An aspartate on a surface helix is the landmark of this site on a bacterial nitroreductase domain-containing protein. In the starting model it faced side chains from all three CDRs of a 126-residue nanobody (VHH), with a nonpolar patch and some loops close by. All structures and binding effects described here were predicted by computation, and none was measured at the bench.

Target sequence: MKDFYELAQRRQSCRNFKDKAVDGELLVRCVKAASLAPSACNSQPWKFVIVTNDEKKGALAKLVQEIGLNKWAEAAPAFIVVAEEAAPVLMPIVVEHYDSKRYSEGDVGMATAYLILEAAEQGLGCCIIGTFNDADVKALLGLPEGDTVRAVVALGYAADESVRQKKRKDVSEIAKIID

Starting nanobody: EVQLVESGGGVVQPGGSLRLSCAASGFTISDVPMYWYRQAAGIERELIASIHPNGLIIYVDSVKGRFTISRDNSENTMYLQMNSLRAEDTGLYYCAKRLVINGKLVLFSGTEYLVWGQGTLVTVSS

In silico complex, binder last:
Amino acid sequence: MKDFYELAQRRQSCRNFKDKAVDGELLVRCVKAASLAPSACNSQPWKFVIVTNDEKKGALAKLVQEIGLNKWAEAAPAFIVVAEEAAPVLMPIVVEHYDSKRYSEGDVGMATAYLILEAAEQGLGCCIIGTFNDADVKALLGLPEGDTVRAVVALGYAADESVRQKKRKDVSEIAKIID
Amino acid sequence: EVQLVESGGGVVQPGGSLRLSCAASGFTISDVPMYWYRQAAGIERELIASIHPNGLIIYVDSVKGRFTISRDNSENTMYLQMNSLRAEDTGLYYCAKRLVINGKLVLFSGTEYLVWGQGTLVTVSS
């Protein structure tokens, strides 16, 4: 069993892919891992679209470039699109007191983290892309208007397997201990 | 001032064709994503096609193969060629552009971040 801390250190954003297809079963495994994330009221407010079709993949790669970034996405062998469902089922008492969007966006974020960590465990490189127009991605993929696309995850085998030093704030800057 | 003016709507029999125009002023049509939406009575507006500065064109499944979006940059005009029209294609057709603030394309989804024309009515009936 591998140390999770070591996995978290190894996982990094990958923006340069080998010209090598990703096995569809491996992509499904990443989605299965994502589905193990916790969610408010076990509402599981997420949907995933695995995209390996050349036409859809090419169009998606163009959509994520609309503000002049992410040219590298054209070389990604696969994408997994992460969407938030419009109406997650929460307990009535929770809905009476809190906006359901307060929870579902964070829940989808947790599922996305599980997805990219499983991908790293299986030897895939990933990059989460957040710069796209939601309506365009939904139209391309046939997703309901009420859903919200939260991330486009590019996946493939990294052309450079070297692991970069992570630059992180010191724990004392981000944590307070009350003992 | 940004303006979008749709024209070309009308009454047509099922299986017929219409060509819609969207004349744009106050901006260059090829610089931003442009859209066709339609609205049937009692229903929210739905995106049906888009054309993007990088050449990408997207159609929703219900119109793919029947509708063709295009633009003429010299006329600053977008078009929608509608063939094989069906009764369910009846509605108000709007052109729209992405909102630009301070020279930057707005990335938010939803219709609140679009600039709209007034619409042109298409009626498909026998």

Numbering runs sequentially along each chain and follows no antibody scheme. That aspartate, target D136, formed a hydrogen bond with binder Y35, lay against binder H52 and made a salt bridge with binder R98. Binder L56 and I58 covered the nonpolar patch, while binder L105, L107 and S109 met the target around E66, I67, T131 and D134. Each mutant was built from the best design so far, called the template, and compared with it.

## Mutant 1: position 98

Changing R to K at position 98, in CDR3, was predicted to diminish binding. The arginine had bridged the acidic target residues E66 and D136 while resting against target N133. Lysine kept only the salt bridge to E66.

The charge was unchanged, so the likely difference was geometry: arginine's broad guanidinium group can span neighboring carboxylates more easily than lysine's single amine. Binder Y35, S50 and H52 picked up hydrogen bonds, but binder S109 lost its bond to target D134. The starting design remained the template.

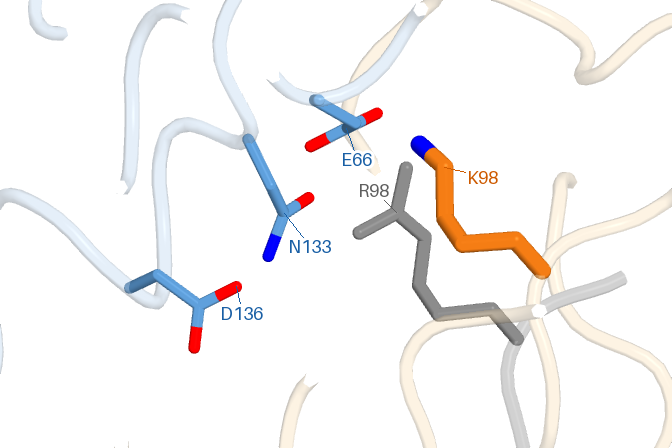
R to K at position 98, with the old side chain in gray, the new one in orange and target E66, N133 and D136 in blue. These views use one predicted model apiece and draw its polar contacts as dashes; only those that persist from model to model count as bonds in the text.

## Mutant 2: position 52

With H to K at position 52, in CDR2, predicted affinity fell sharply. The histidine had lain against target D136, and a positive charge beside that aspartate might have seemed attractive. Yet the mutant could not be placed reliably on the target, so it had no contacts to interpret. Possibly a compact ring fitted this space in a way that a long, flexible lysine could not.

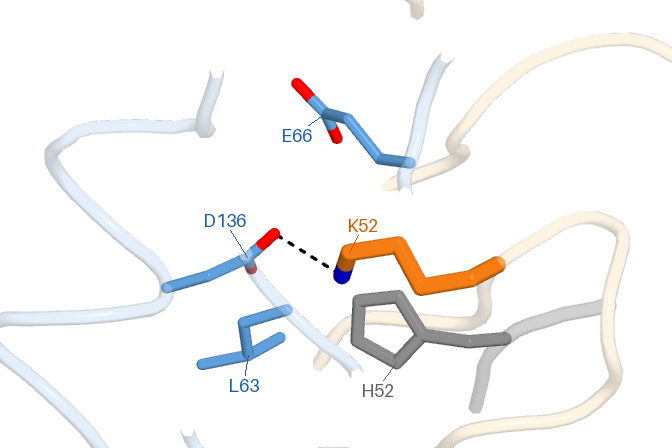
H to K at position 52, shown with target L63, E66 and D136.

## Mutant 3: positions 54 and 105

This mutant combined N to R at position 54 with L to F at position 105, and it scored far below the template. Binder N54, in CDR2, had only grazed target K62, while binder L105, in CDR3, had leaned on target E66.

No dependable complex emerged. The arginine may have been repelled by target K62, or the phenylalanine may have been too bulky, but neither mutation was tested alone.

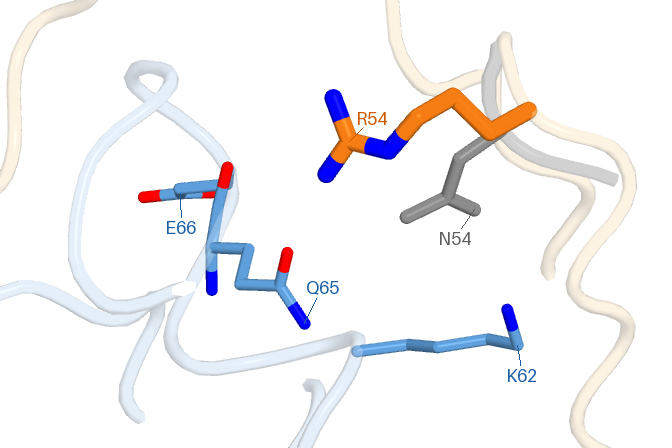
N to R at position 54, shown with target K62, Q65 and E66.

## Mutant 4: position 104

Changing K to R at position 104, in CDR3, was predicted to boost binding. Neither side chain made lasting contact with the target, and the differences appeared elsewhere. Binder N54 settled against target K62, and binder S109 traded its earlier hydrogen bond to target D134 for bonds to that residue's backbone and to target N133.

An indirect effect on how the loop sat is plausible, although the contacts did not reveal how arginine would cause it. This mutant became the template, and R104 was carried forward.

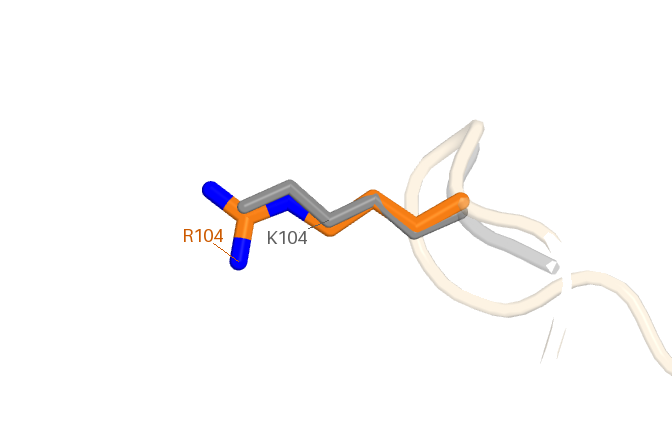
K to R at position 104, with no target residue near enough to draw.

## Mutant 5: position 98

The calculation disfavored R to S at position 98. Serine only brushed target N133, and the salt bridges to target E66 and D136 disappeared. Further along CDR3, binder L107 and S109 lost their hydrogen bonds to N133, and L107 came away from E66.

New contacts from binder Y35, L47 and S50 did not make up the difference. A short, neutral side chain presumably lacked both the reach and the charge for this acidic spot.

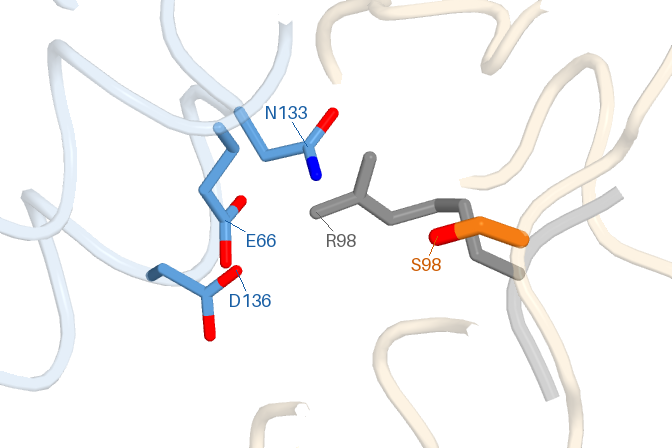
R to S at position 98, shown with target E66, N133 and D136.

## Mutant 6: position 35

Predicted affinity fell with Y to R at position 35, in CDR1. Tyrosine had pressed against target D136 and hydrogen-bonded to it. Arginine instead formed salt bridges with target E66 and D136 and lay against target N133, which looked like a good trade.

However, those were already the partners of binder R98, which now lost its contact with N133. Binder H52 also parted from target D136, and binder I58 from target A139. Despite gains at binder L47 and S50, the added arginine seems to have competed with an existing arrangement.

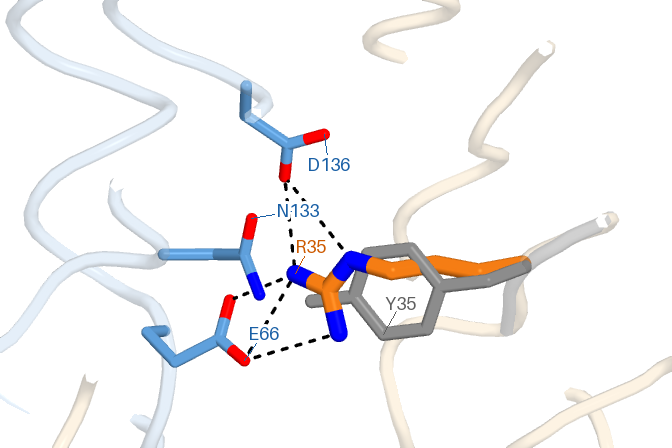
Y to R at position 35, with the old binder laid onto the new pose beside target E66, N133 and D136.

## Mutant 7: position 98

A mutant carrying R to T at position 98 scored below the template. Its contacts repeated the serine pattern: a faint touch on target N133, no salt bridges to target E66 or D136, and the same losses at binder L107 and S109.

Threonine's extra methyl group restored none of this. Taken together, the lysine, serine and threonine results suggested that the position needed arginine's shape as well as its charge.

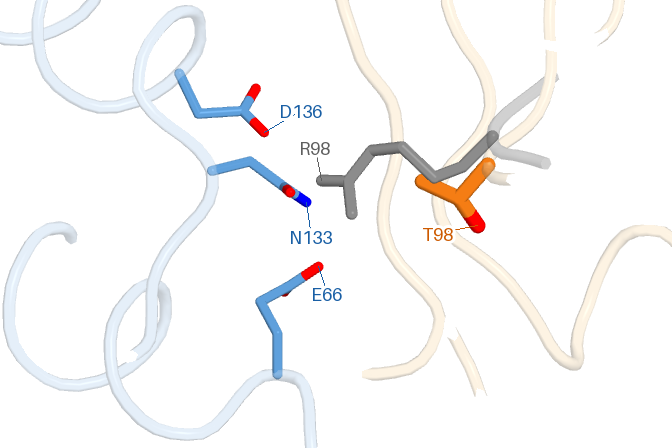
R to T at position 98, shown with target E66, N133 and D136.

## Mutant 8: position 109

The mutation S to H at position 109, in CDR3, was disfavored by the calculation. Serine had hydrogen-bonded to target N133 and to the backbone of target D134 and A135, whereas histidine simply rested on D134.

Binder R98 also lost its salt bridge to target D136, and binder L107 its backbone bond to N133, although binder L47, S50 and H52 gained contacts. A small hydroxyl can tuck close to a backbone, and the larger ring probably disturbed that fit.

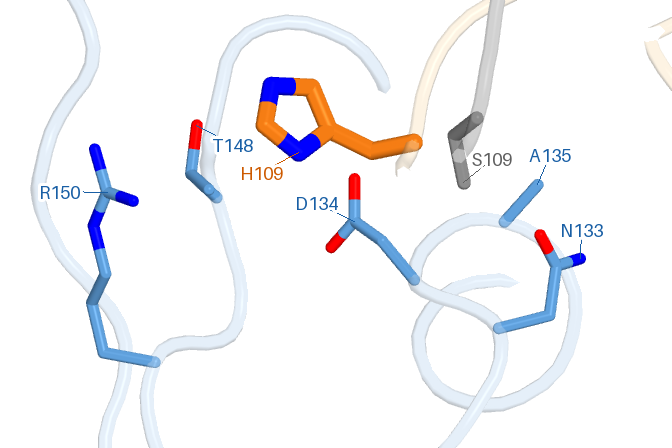
S to H at position 109, shown with target N133, D134, A135, T148 and R150.

## Mutant 9: positions 54 and 111

When N to S at position 54 was paired with T to E at position 111, predicted affinity rose. Serine lay against target K62 just as asparagine had, and binder position 111, in CDR3, had no persistent target contact before or after. The new feature was a hydrogen bond from the backbone of binder F108 to target N133.

CDR3 may have seated better, but the gain could not be assigned to either mutation alone. Both S54 and E111 joined R104 in the template.

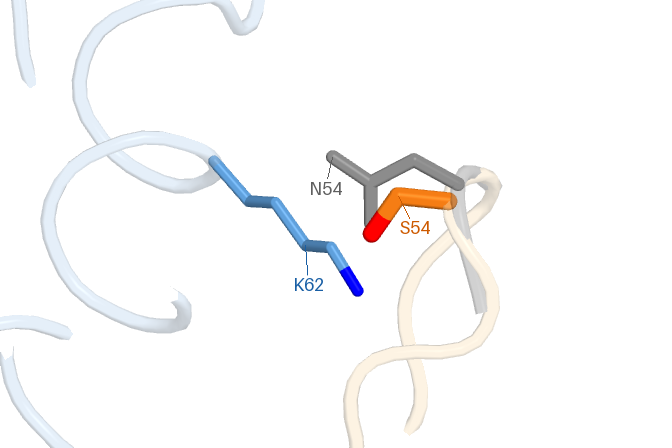
N to S at position 54, shown with target K62.

## Mutant 10: positions 59 and 109

Combining Y to L at position 59 with S to N at position 109 was predicted to diminish binding greatly. Binder Y59, in CDR2, had made only glancing contact with target A139, while binder S109 had bonded to target N133 and the backbone of D134 and A135.

The mutant gave no trustworthy binding geometry. Given the histidine result, losing the serine was a reasonable suspect, though removing the tyrosine could also have unsettled CDR2.

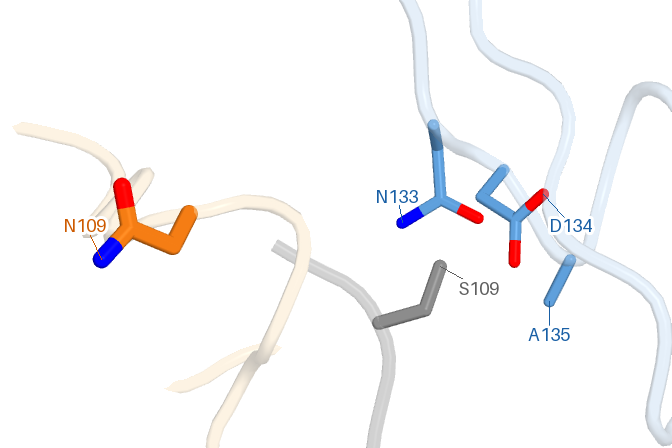
S to N at position 109, with the mutant laid onto the template's pose beside target N133, D134 and A135.

## Mutant 11: position 56

The calculation strongly disfavored L to D at position 56, in CDR2. Leucine had nestled against target A59, K62 and L63 on a helix, and with aspartate there the model found no convincing placement.

Target K62 might have looked like a salt bridge partner, but much of a lysine side chain is hydrocarbon, and the alanine and leucine beside it are nonpolar. Pressing a carboxylate onto that surface would probably strip away its water with little in return.

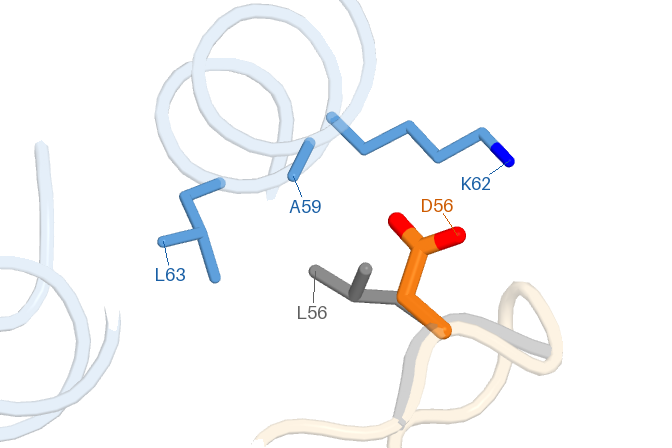
L to D at position 56, with the mutant laid onto the template's pose beside target A59, K62 and L63.

## Mutant 12: position 58

With I to L at position 58, also in CDR2, the design scored far below the template. Isoleucine had fitted against target L63, A139 and L140, spanning two helices. The leucine version could not be docked with any certainty.

These residues have the same size and similar hydrophobicity, but they branch at different carbons. The result therefore hinted at a strict shape requirement, although there were no new contacts to confirm it.

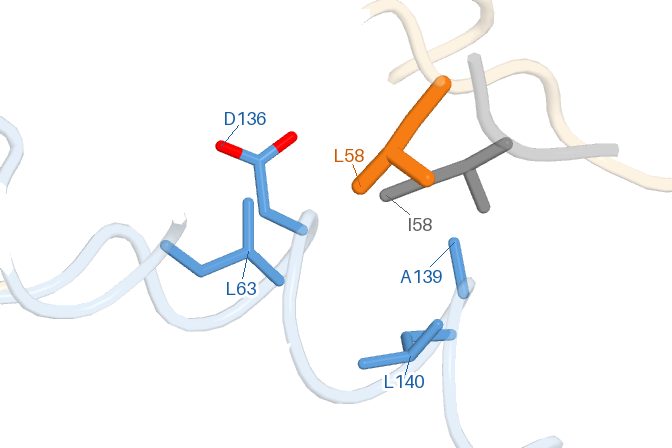
I to L at position 58, shown with target L63, D136, A139 and L140.

## Mutant 13: position 107

Predicted affinity fell steeply after L to H at position 107, in CDR3. The leucine side chain had sat against target E66, I67 and T131, while its backbone hydrogen-bonded to target N133.

With histidine, the binding mode became uncertain. A flat, polar ring was probably a poor substitute for an aliphatic side chain next to target I67.

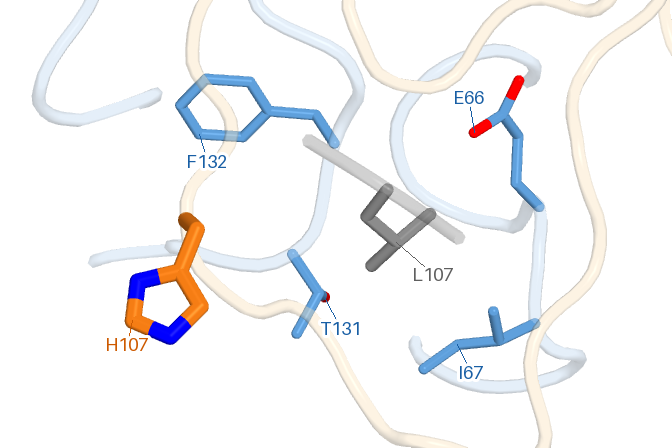
L to H at position 107, with the mutant laid onto the template's pose beside target E66, I67, T131 and F132.

## Mutant 14: position 56

Changing L to W at position 56 was predicted to diminish binding severely. Leucine's fit against target A59, K62 and L63 gave way to a complex too uncertain to read.

Tryptophan is largely nonpolar, so its bulk was the more likely problem. Alongside the aspartate result, this suggested that the patch called for moderate size as well as hydrophobic character.

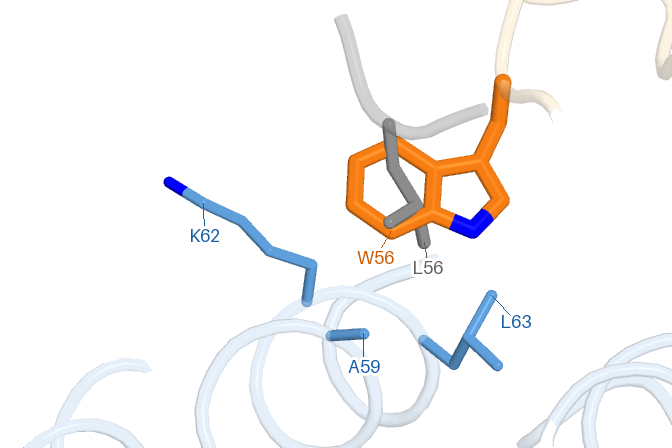
L to W at position 56, shown with target A59, K62 and L63.

## Mutant 15: positions 31 and 107

Together, D to N at position 31 and L to I at position 107 were heavily disfavored by the calculation. Binder position 31, in CDR1, had no stable target contact in either form. Isoleucine at 107 kept none of leucine's contacts with target E66, I67, T131 and N133, and the nanobody shifted on the target.

Binder Y35 and H52 left target D136, with Y35 moving to E66 and N133, and binder P33 came up against E66. The altered branching at 107 seemed the likelier cause, but the paired mutation left that unproven.

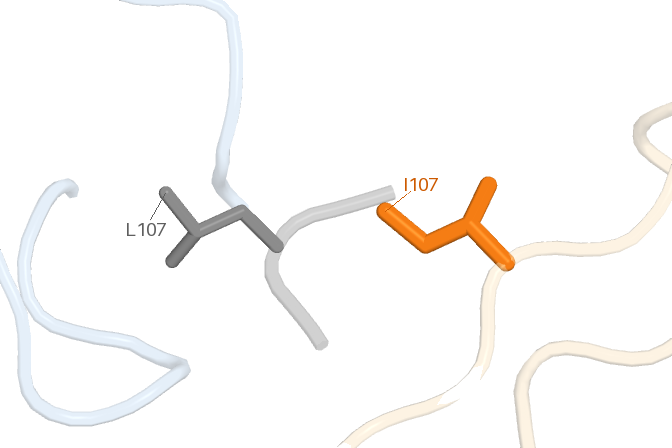
L to I at position 107, with the old binder laid onto the new pose and no target residue near enough to draw.

## Mutant 16: position 33

The mutant with P to Y at position 33, in CDR1, scored far below the template. Proline had only skimmed target E66, and the mutant yielded no reliable complex, so contacts did little to explain the drop. Tyrosine may have crowded the interface, or CDR1 may have depended on proline's rigid backbone.

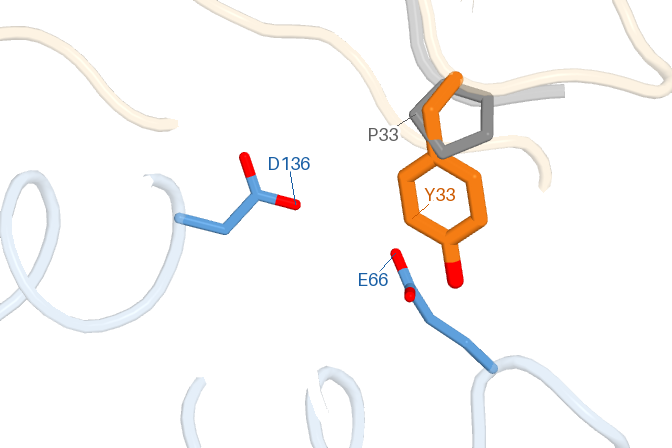
P to Y at position 33, with the mutant laid onto the template's pose beside target E66 and D136.

## Mutant 17: position 108

The mutant with F to K at position 108, in CDR3, scored above the template. Phenylalanine had made a backbone hydrogen bond to target N133, whereas lysine scarcely reached that residue, so the contacts did not account for the gain.

One possibility is that lysine better suited a position where the aromatic ring had no steady packing against the target. Its charge may also have complemented the acidic site from a distance. K108 was kept.

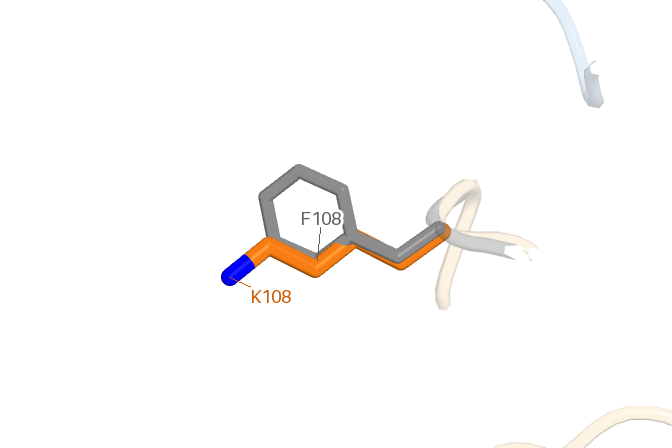
F to K at position 108, with no target residue near enough to draw.

## The resulting design

Mutant 17 was the best design overall, with a predicted affinity far above that of the starting nanobody and a confidently modelled interface. It carried N to S at position 54, K to R at position 104, F to K at position 108 and T to E at position 111.

Final nanobody: EVQLVESGGGVVQPGGSLRLSCAASGFTISDVPMYWYRQAAGIERELIASIHPSGLIIYVDSVKGRFTISRDNSENTMYLQMNSLRAEDTGLYYCAKRLVINGRLVLKSGEEYLVWGQGTLVTVSS

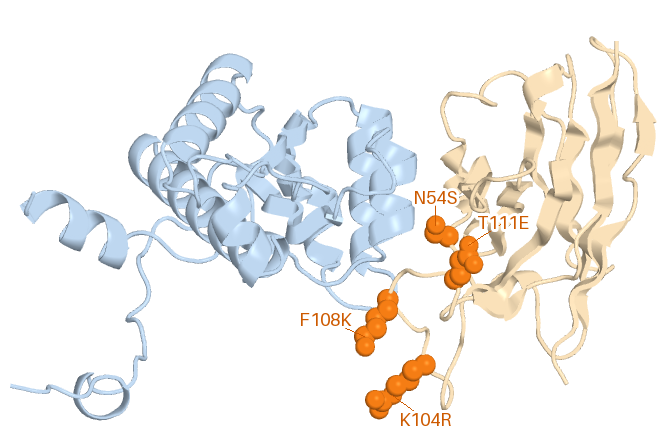
The whole final complex, with the target in pale blue, the binder in pale orange and the side chains that differ from the start as orange spheres.

## What this target wants from a binder

At the acidic center, the predictions favored an arginine at binder position 98 spanning target E66 and D136, supported by the rings of binder Y35 and H52 against D136. Making either ring position a positively charged residue was disfavored, as was giving up the arginine for lysine or a small polar residue.

Around that center, they favored closely fitted aliphatic side chains: binder L56 on target A59, K62 and L63, binder I58 on target L63, A139 and L140, and binder L107 on target I67, T131 and F132. They also favored a small hydroxyl at binder position 109, where serine reached target N133 and the backbone of D134 and A135.

The predicted gains all came from mutations at peripheral positions, which left these core residues in place. The changes to avoid, by the same calculations, were charge or bulk at binder position 56, a polar ring at 107, and larger side chains at 33 and 109. Even swapping isoleucine and leucine was strongly disfavored at 58, and possibly at 107 too.